Antibody recognition of a DUF7678 domain, one mutant at a time

The target is a DUF7678 domain-containing protein from unclassified Neglectibacter.

Target sequence: MCRGWFKGTIGKYSYSAKVYDTPSRFGINHGRVSKLAIYDEDKRRREGWEAACIVNYDRGWDVRPKDKEAKDVLKSLLPE

Starting design, an antibody Fv with heavy and light chains, each numbered sequentially: VH: EVQLQESGAELMKPGASVKISCKATGYTDDDNIYEWIKQRPGHSLEWIGEINASNGKIYYNEKVKGKVTFTADASSNTAYMQLSSLTSEDSAVYYCARYVEDIEYWGQGTTLTVSS VL: DIELTQSPATLSVTPGDSVSLSCRASQSIRNFLHWYQQKSHESPRLLIKYANQLLSGIPSRFSGSGSGTDFTLSINSVETEDFGVYFCQQVYDIPLTFGGGTKLDIK

Co-folded model of the target and the binder:
Amino acid sequence: MCRGWFKGTIGKYSYSAKVYDTPSRFGINHGRVSKLAIYDEDKRRREGWEAACIVNYDRGWDVRPKDKEAKDVLKSLLPE
Amino acid sequence: EVQLQESGAELMKPGASVKISCKATGYTDDDNIYEWIKQRPGHSLEWIGEINASNGKIYYNEKVKGKVTFTADASSNTAYMQLSSLTSEDSAVYYCARYVEDIEYWGQGTTLTVSS
Amino acid sequence: DIELTQSPATLSVTPGDSVSLSCRASQSIRNFLHWYQQKSHESPRLLIKYANQLLSGIPSRFSGSGSGTDFTLSINSVETEDFGVYFCQQVYDIPLTFGGGTKLDIK
């Protein structure tokens, strides 16, 4: 995975991530992902961005994954 | 090039408060995490804490809880540290530092002298 | 808090000597260790990040090694501009902590 900003979707979820070249003190689990936002797009269309946010990390947790589905989506986006 | 300019030296009386500024200039991106570090004469460096100016998240070293308040103004690229109820133990050089793409840049230091 | 122990406290050397400075952590910090140089009346300057990543503009005579708990800063052929105090810092967990420093003095 190269460094930079990455955006995409997994099923009904959209995401954006900032990735460093190597593991960082700012990374999720001391990894390479320093910023990550994940949104439920079905909920976003009905209720807006704030309500749709299931994960937000900006060099520290803002919105932690709340249930198993959110945790599974997060895990699928993290390298190894 | 990123540069950090701290406010000038301060001579203060016990019990007063002081606010030290740290202005970032030069090339920067959206990474706005400011660190504050204390160095008393003859002592090592002591991490005071950090503020993420993008979202306002703050972490204080437990040893300075209640002594220190961080604020930041993202539009002016300036972070602030306020020290309250000053004592002679607060006499030190206070550094700010800023992370840009996981590289840390340091200010020149602000000397605080607290004397009766 | 993660403690860092630096040794020796002072090194007295002649320019041209090669030296190694030790930093030991109280628990594993992987490679999350930085090295700083502080000259008299100056702010610290970051030399090496994440144990072995030399910053741009730092002379190649500086190098870092180690992981886990034992870390080394090496200076091959010390120059007069290298005298000062060297600090290690762990960036693994808050509160971030520094070692006590190693003073590199001219003999």

Every statement about binding here goes back to a computed score for the interface, and the structures are computed too; nothing was measured.

The starting design served as the first running best. The first mutant carried one edit, heavy-chain N52H, in CDR-H2. N52H on the target: probable improvement, so it was carried forward. The original asparagine made only slight contact with target D58 and R59. The histidine packed against target F26 and R59 and hydrogen-bonded to R59. Nearby, heavy-chain S54 also gained a hydrogen bond to R59, while heavy-chain D102 lost its contacts with target Y20 and S24. A likely reason is that histidine offers a larger, aromatic yet polar surface to a phenylalanine and an arginine.

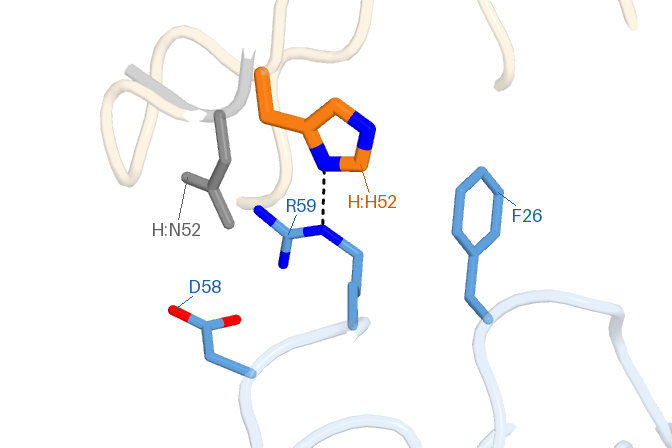
Heavy-chain N52H, with the old side chain in gray, the new one in orange and target residues F26, D58 and R59 in blue. Throughout, dashed lines are the polar contacts of just the one model drawn; some don't hold up in repeat predictions, and the text doesn't count them.

The next mutant combined heavy-chain D31Q (CDR-H1), heavy-chain E50Y (CDR-H2) and light-chain L96I (CDR-L3). In terms of binding the target, D31Q + E50Y + L96I presumably makes the binder far inferior to the running best, and the edits were dropped. Heavy-chain D31 had formed salt bridges with target K18 and R59, heavy-chain E50 had paired with target R25, and light-chain L96 had packed on R25. The mutant's pose was too uncertain for its new contacts to be read. Two acids that faced basic target residues had become neutral, which may account for much of the loss, though the three edits cannot be separated.

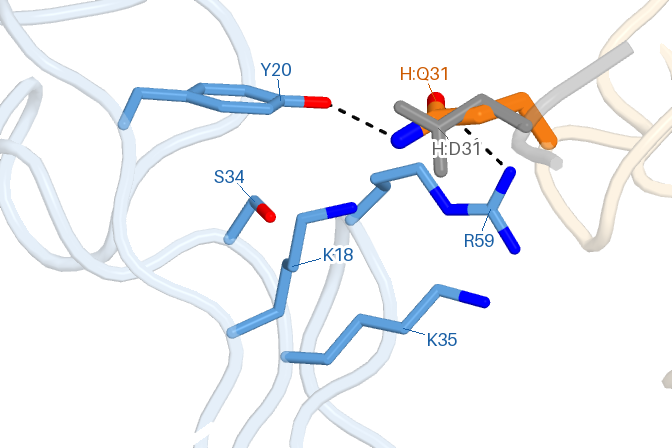
Heavy-chain D31Q, shown with target residues K18, Y20, S34, K35 and R59.

Three positions changed together in the following mutant: heavy-chain I33K (CDR-H1), light-chain F32W (CDR-L1) and light-chain V91I (CDR-L3). After I33K + F32W + V91I, the binder is predicted to bind much more loosely, and the running best stayed in place. Heavy-chain I33 had packed on target F26, and light-chain F32 had packed against target P23, S24, R25 and H30; light-chain V91 had made only marginal contact with R25. Again the modelled pose was unreliable. Placing a charged lysine where isoleucine met a phenylalanine is a plausible part of the problem, but no single edit can be blamed.

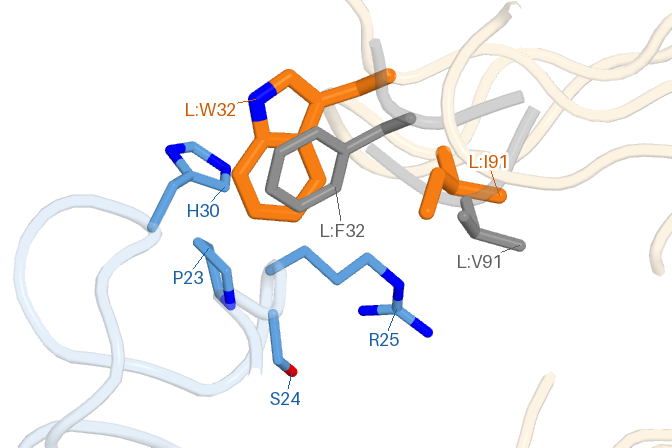
Light-chain F32W and V91I, shown with target residues P23, S24, R25 and H30.

Another mutant joined heavy-chain N32D (CDR-H1), heavy-chain E101D (CDR-H3) and light-chain Y92H (CDR-L3). As far as binding the target goes, N32D + E101D + Y92H is predicted to be beneficial, and all three were carried forward. Heavy-chain N32 had made no lasting contact, whereas D32 formed a salt bridge with target R59. At position 101 the shorter acid kept the salt bridge with target R3, and light-chain H92 kept both the backbone hydrogen bond and the packing that Y92 had made with target H30. Heavy-chain D30 also gained a salt bridge and a backbone hydrogen bond to target K35. The added negative charge beside basic target residues probably helped, although the edits were not tested singly.

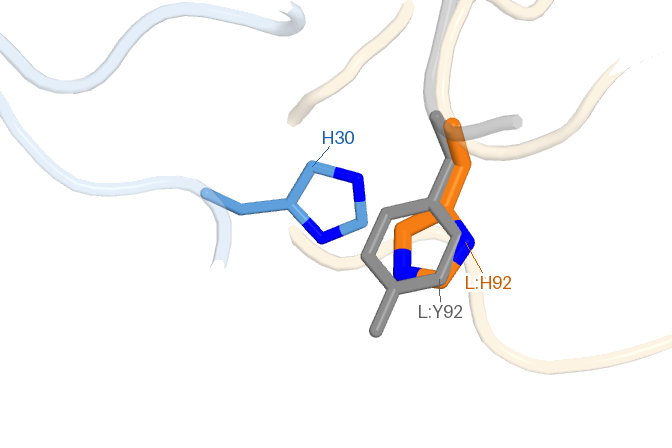
Light-chain Y92H, shown with target residue H30.

Next came heavy-chain Y99D (CDR-H3) with light-chain R30K and F32W (both CDR-L1). Y99D + R30K + F32W vs. the running best (predicted binding): large advantage to the running best. Heavy-chain D99 gained a salt bridge with target R25 and still packed on target F26, and light-chain W32 kept its predecessor's contacts while adding a hydrogen bond to target H30. Light-chain K30, however, lost the side-chain hydrogen bond that R30 had made to the backbone of H30, and the salt bridges from heavy-chain D32 to R59 and D101 to R3 disappeared. The local gains evidently did not compensate, and the mixture hides which edit cost most.

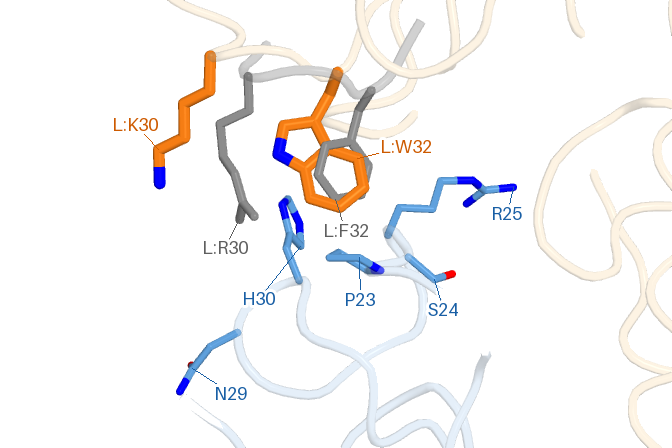
Light-chain R30K and F32W, shown with target residues P23, S24, R25, N29 and H30.

The edits after that were all in the heavy chain: D30W and D32E in CDR-H1 and H52K in CDR-H2. If the binder is given D30W + D32E + H52K, it is expected to bind the target much worse, so none was kept. D30 had packed on target W5 and formed salt bridges with target K18 and K35; W30 made no lasting contact. E32 only grazed target R59, where D32 had formed a salt bridge. K52 did find partners, a salt bridge with target D62 and contacts with D58. The loss of negative charge opposite the two lysines is a reasonable suspect, but only as one of three changes.

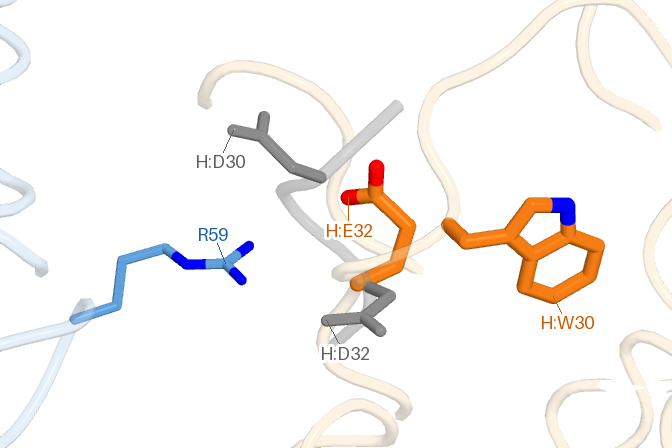
Heavy-chain D30W and D32E, with the old binder laid onto the new pose and target residue R59 shown.

A single edit followed, heavy-chain Y99E in CDR-H3. Y99E on the target: probable severe impairment, and the running best was retained. Y99 had packed on target F26, while E99 made no lasting contact at all. The salt bridges from heavy-chain D32 to target R59 and D101 to target R3 were lost as well. Here the predicted loss can be assigned to one position: a charged, nonaromatic side chain is presumably a poor partner for a phenylalanine.

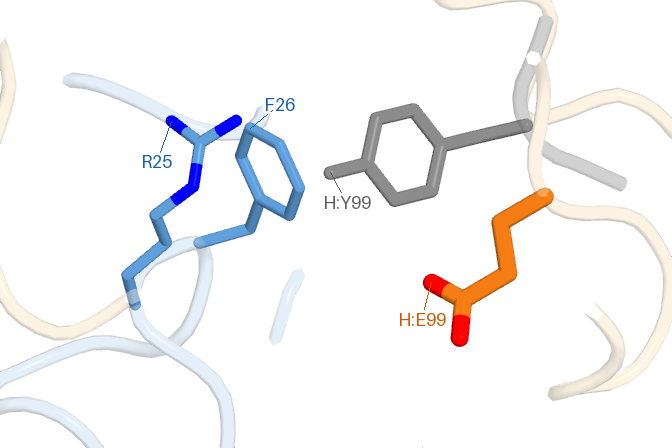
Heavy-chain Y99E, shown with target residues R25 and F26.

Position 99 changed again alongside two others: heavy-chain Y99D and D102H (CDR-H3) with light-chain L96P (CDR-L3). In terms of binding the target, Y99D + D102H + L96P presumably makes the binder far inferior to the running best, and it was set aside. This time D99 had no lasting contact. Heavy-chain D102 had packed on target Y20 and hydrogen-bonded to target S24, but H102 merely grazed target D21. Light-chain P96 kept little of leucine's packing on target R25. All three sites lost contact, perhaps most simply because each new side chain matched its surroundings less well.

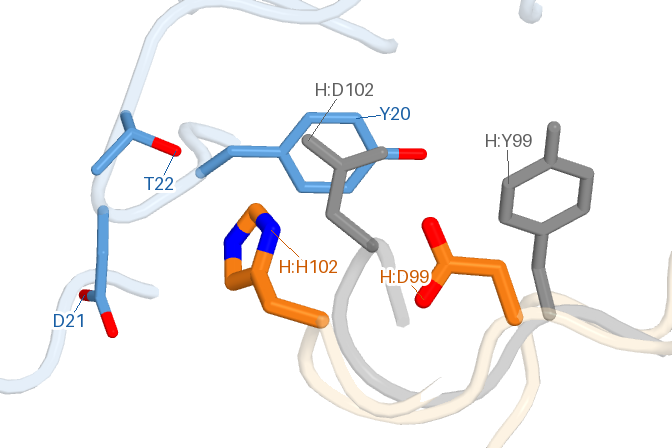
Heavy-chain Y99D and D102H, with the old binder laid onto the new pose and target residues Y20, D21 and T22 shown.

The next mutant had one small edit, light-chain I94V in CDR-L3. After I94V, the binder is predicted to bind more loosely, and isoleucine stayed. Both side chains made only faint contact with target R25. Two hydrogen bonds disappeared in the heavy chain, from the backbone of D30 to target K35 and from K57 to the backbone of target G60, but the contacts give no clear link between them and this edit. Valine's slightly smaller size is the only obvious local difference.

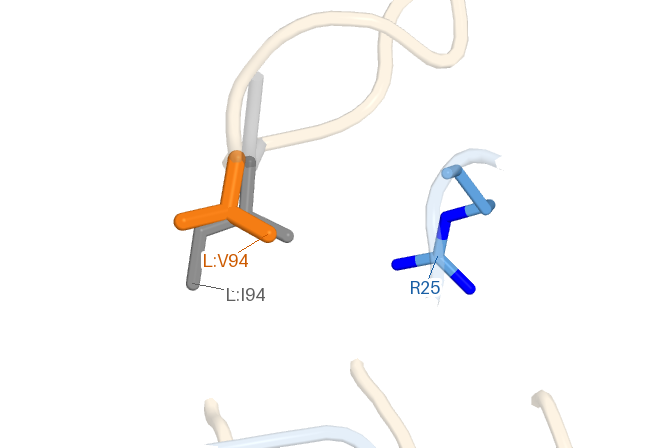
Light-chain I94V, shown with target residue R25.

Heavy-chain H52N (CDR-H2) was then combined with light-chain R30S (CDR-L1) and H92Y (CDR-L3). As far as binding the target goes, H52N + R30S + H92Y is predicted to be detrimental, and the running best did not change. Heavy-chain N52 hydrogen-bonded to target D58, whereas H52 had touched target R59 only lightly. Light-chain S30 lost arginine's hydrogen bond to the backbone of target H30, and Y92 made the same contacts with H30 as histidine. The contacts alone do not settle the matter, since N52 appeared better connected than the residue it replaced.

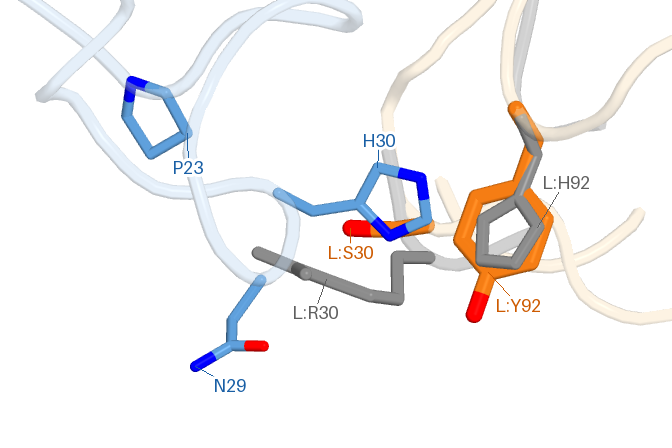
Light-chain R30S and H92Y, shown with target residues P23, N29 and H30.

Three heavy-chain edits came next: D31W and D32W in CDR-H1 and Y99I in CDR-H3. D31W + D32W + Y99I vs. the running best (predicted binding): large advantage to the running best. D31 had formed a salt bridge with target K18 and had hydrogen-bonded to and packed on target Y20; D32 had held target R59 by a salt bridge; Y99 had packed on target F26. No trustworthy pose emerged for the mutant. Replacing two acids with bulky, uncharged tryptophans probably removed favorable charge pairing, though Y99I may have contributed.

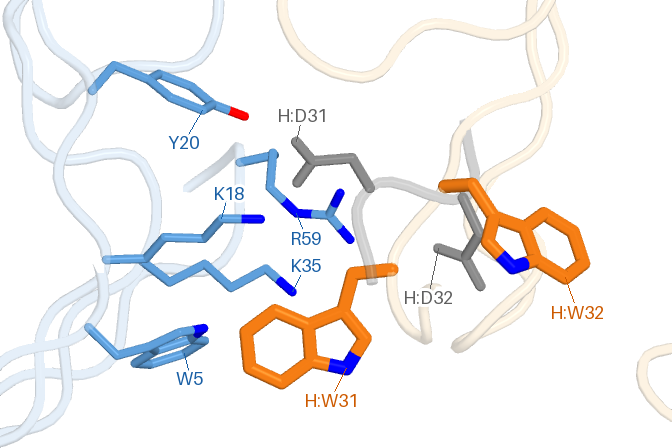
Heavy-chain D31W and D32W, laid onto the earlier design's pose with target residues W5, K18, Y20, K35 and R59 shown.

Another mutant carried heavy-chain D31A (CDR-H1), heavy-chain D102Q (CDR-H3) and light-chain Y50L (CDR-L2). If the binder is given D31A + D102Q + Y50L, it is expected to bind the target much worse, and all three were discarded. Heavy-chain A31 lost every lasting contact. Heavy-chain Q102 still packed on target Y20 and formed new hydrogen bonds to target T22 and P23. Light-chain Y50 had hydrogen-bonded to target S24 and to the backbone of R25; L50 only brushed T22 and P23. Alanine and leucine cannot replace the polar side-chain interactions that were lost, which may outweigh what glutamine gained.

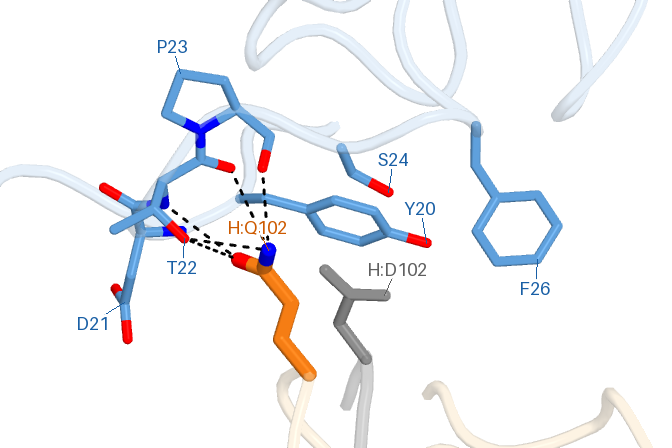
Heavy-chain D102Q, shown with target residues Y20, D21, T22, P23, S24 and F26.

Position 99 was then tested alone once more, as heavy-chain Y99M. Y99M on the target: probable impairment, so tyrosine remained. M99 made no lasting contact, although heavy-chain H52 moved into packing with target F26 and hydrogen-bonded to target R59. The salt bridge between heavy-chain D32 and R59 was lost. Methionine is nonpolar but has no aromatic ring, so greasiness alone was apparently not enough here.

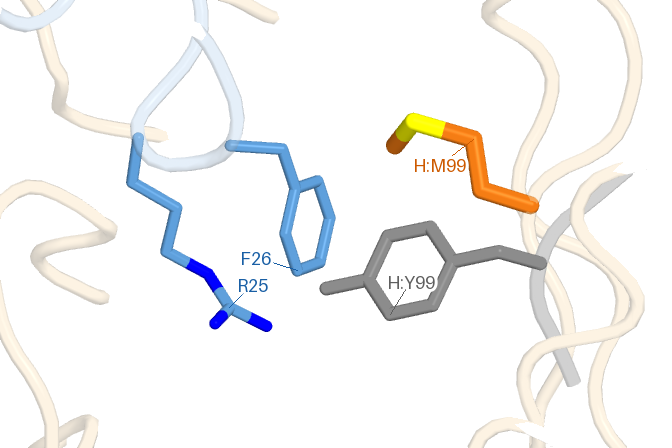
Heavy-chain Y99M, shown with target residues R25 and F26.

The following mutant joined heavy-chain E104P (CDR-H3), light-chain R30S (CDR-L1) and light-chain P95L (CDR-L3). In terms of binding the target, E104P + R30S + P95L presumably makes the binder superior to the running best, and all three were carried forward. Heavy-chain 104 and light-chain 95 made no lasting target contact before or after, and S30 gave up arginine's hydrogen bond to the backbone of target H30. The one notable gain was a hydrogen bond from heavy-chain Y99 to target R25. That bond may have helped, but the contacts do not really explain the improvement or show which edit produced it.

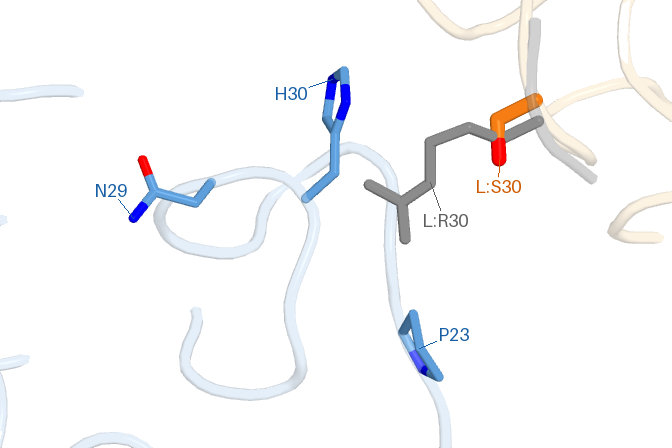
Light-chain R30S, shown with target residues P23, N29 and H30.

Heavy-chain D32E and E35D (CDR-H1) were next combined with K57E (CDR-H2). After D32E + E35D + K57E, the binder is predicted to bind much more loosely, and the running best was kept. E32 lost the salt bridge with target R59, and D35 lost the one with target R25. K57 had formed a salt bridge with target D62 and hydrogen bonds to the backbone of D58 and G60, while E57 only skimmed target W61. Putting a negative charge near target acids was probably unfavorable, but the two acid swaps could also have mattered.

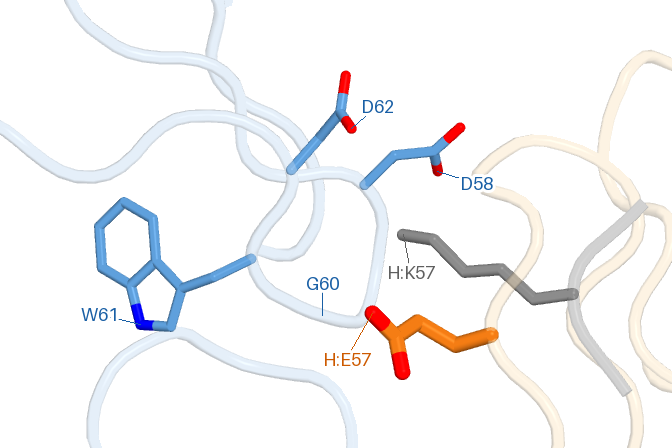
Heavy-chain K57E, shown with target residues D58, G60, W61 and D62.

A further mutant restored three earlier light-chain residues: S30R in CDR-L1, with H92Y and L95P in CDR-L3. As far as binding the target goes, S30R + H92Y + L95P is predicted to be neutral, and the running best was left unchanged. R30 regained its hydrogen bond to the backbone of target H30, Y92 matched histidine's contacts with H30, and position 95 still touched nothing. Heavy-chain E35 lost its salt bridge with target R25, which may have offset the gain.

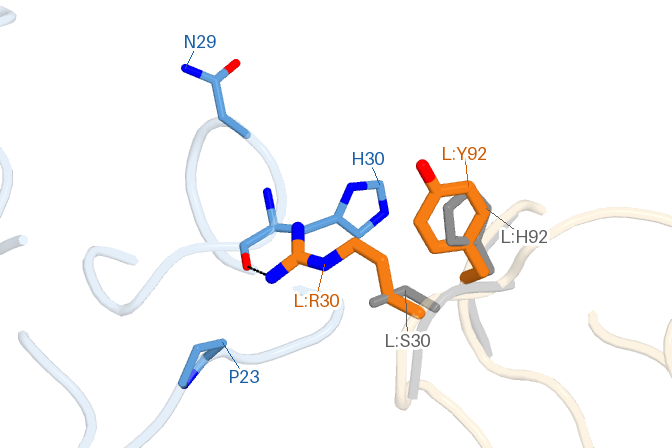
Light-chain S30R and H92Y, shown with target residues P23, N29 and H30.

The overall best was therefore the E104P + R30S + P95L mutant, which also carried N52H, N32D, E101D and Y92H. It was predicted to bind far better than the starting design.

Final design: VH: EVQLQESGAELMKPGASVKISCKATGYTDDDDIYEWIKQRPGHSLEWIGEIHASNGKIYYNEKVKGKVTFTADASSNTAYMQLSSLTSEDSAVYYCARYVDDIPYWGQGTTLTVSS VL: DIELTQSPATLSVTPGDSVSLSCRASQSISNFLHWYQQKSHESPRLLIKYANQLLSGIPSRFSGSGSGTDFTLSINSVETEDFGVYFCQQVHDILLTFGGGTKLDIK

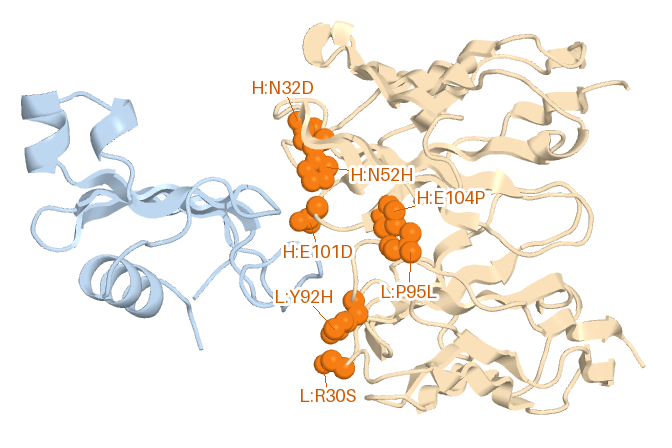
The whole final complex, with the target in pale blue, the binder in pale orange and the side chains that differ from the start as orange spheres.

What this target wants from a binder, so far as the predictions show, is first of all negative charge in heavy-chain CDR-H1. Aspartates at 30, 31 and 32 pair with target K18, K35 and R59, and every mutant that replaced one of them was predicted to fare much worse, always in company with other edits. Even glutamate at 32 appeared only in poor combinations. Heavy-chain E35 and E50 serve target R25, and D101 serves R3. Heavy-chain K57 should probably stay basic, because it meets target D62, though its replacement was tried only alongside two other edits.

The clearest single lesson is heavy-chain position 99, which favors tyrosine against target F26 and R25; glutamate and methionine were both predicted to be worse there when tested alone. At heavy-chain 52, histidine was favored over asparagine when tested alone. Heavy-chain I33 and light-chain F32 supply packing, and light-chain Y50 and heavy-chain D102 supply polar contacts near target S24, though their replacements were tested only in groups. Light-chain I94 is best left alone. Light-chain 30, 92 and 95 look more forgiving, since restoring all three together changed little, although opposing effects could have canceled. The predictions thus favor keeping the acids opposite the target's lysines and arginines and the tyrosine on F26, and, more tentatively, avoiding acids near target D58 and D62.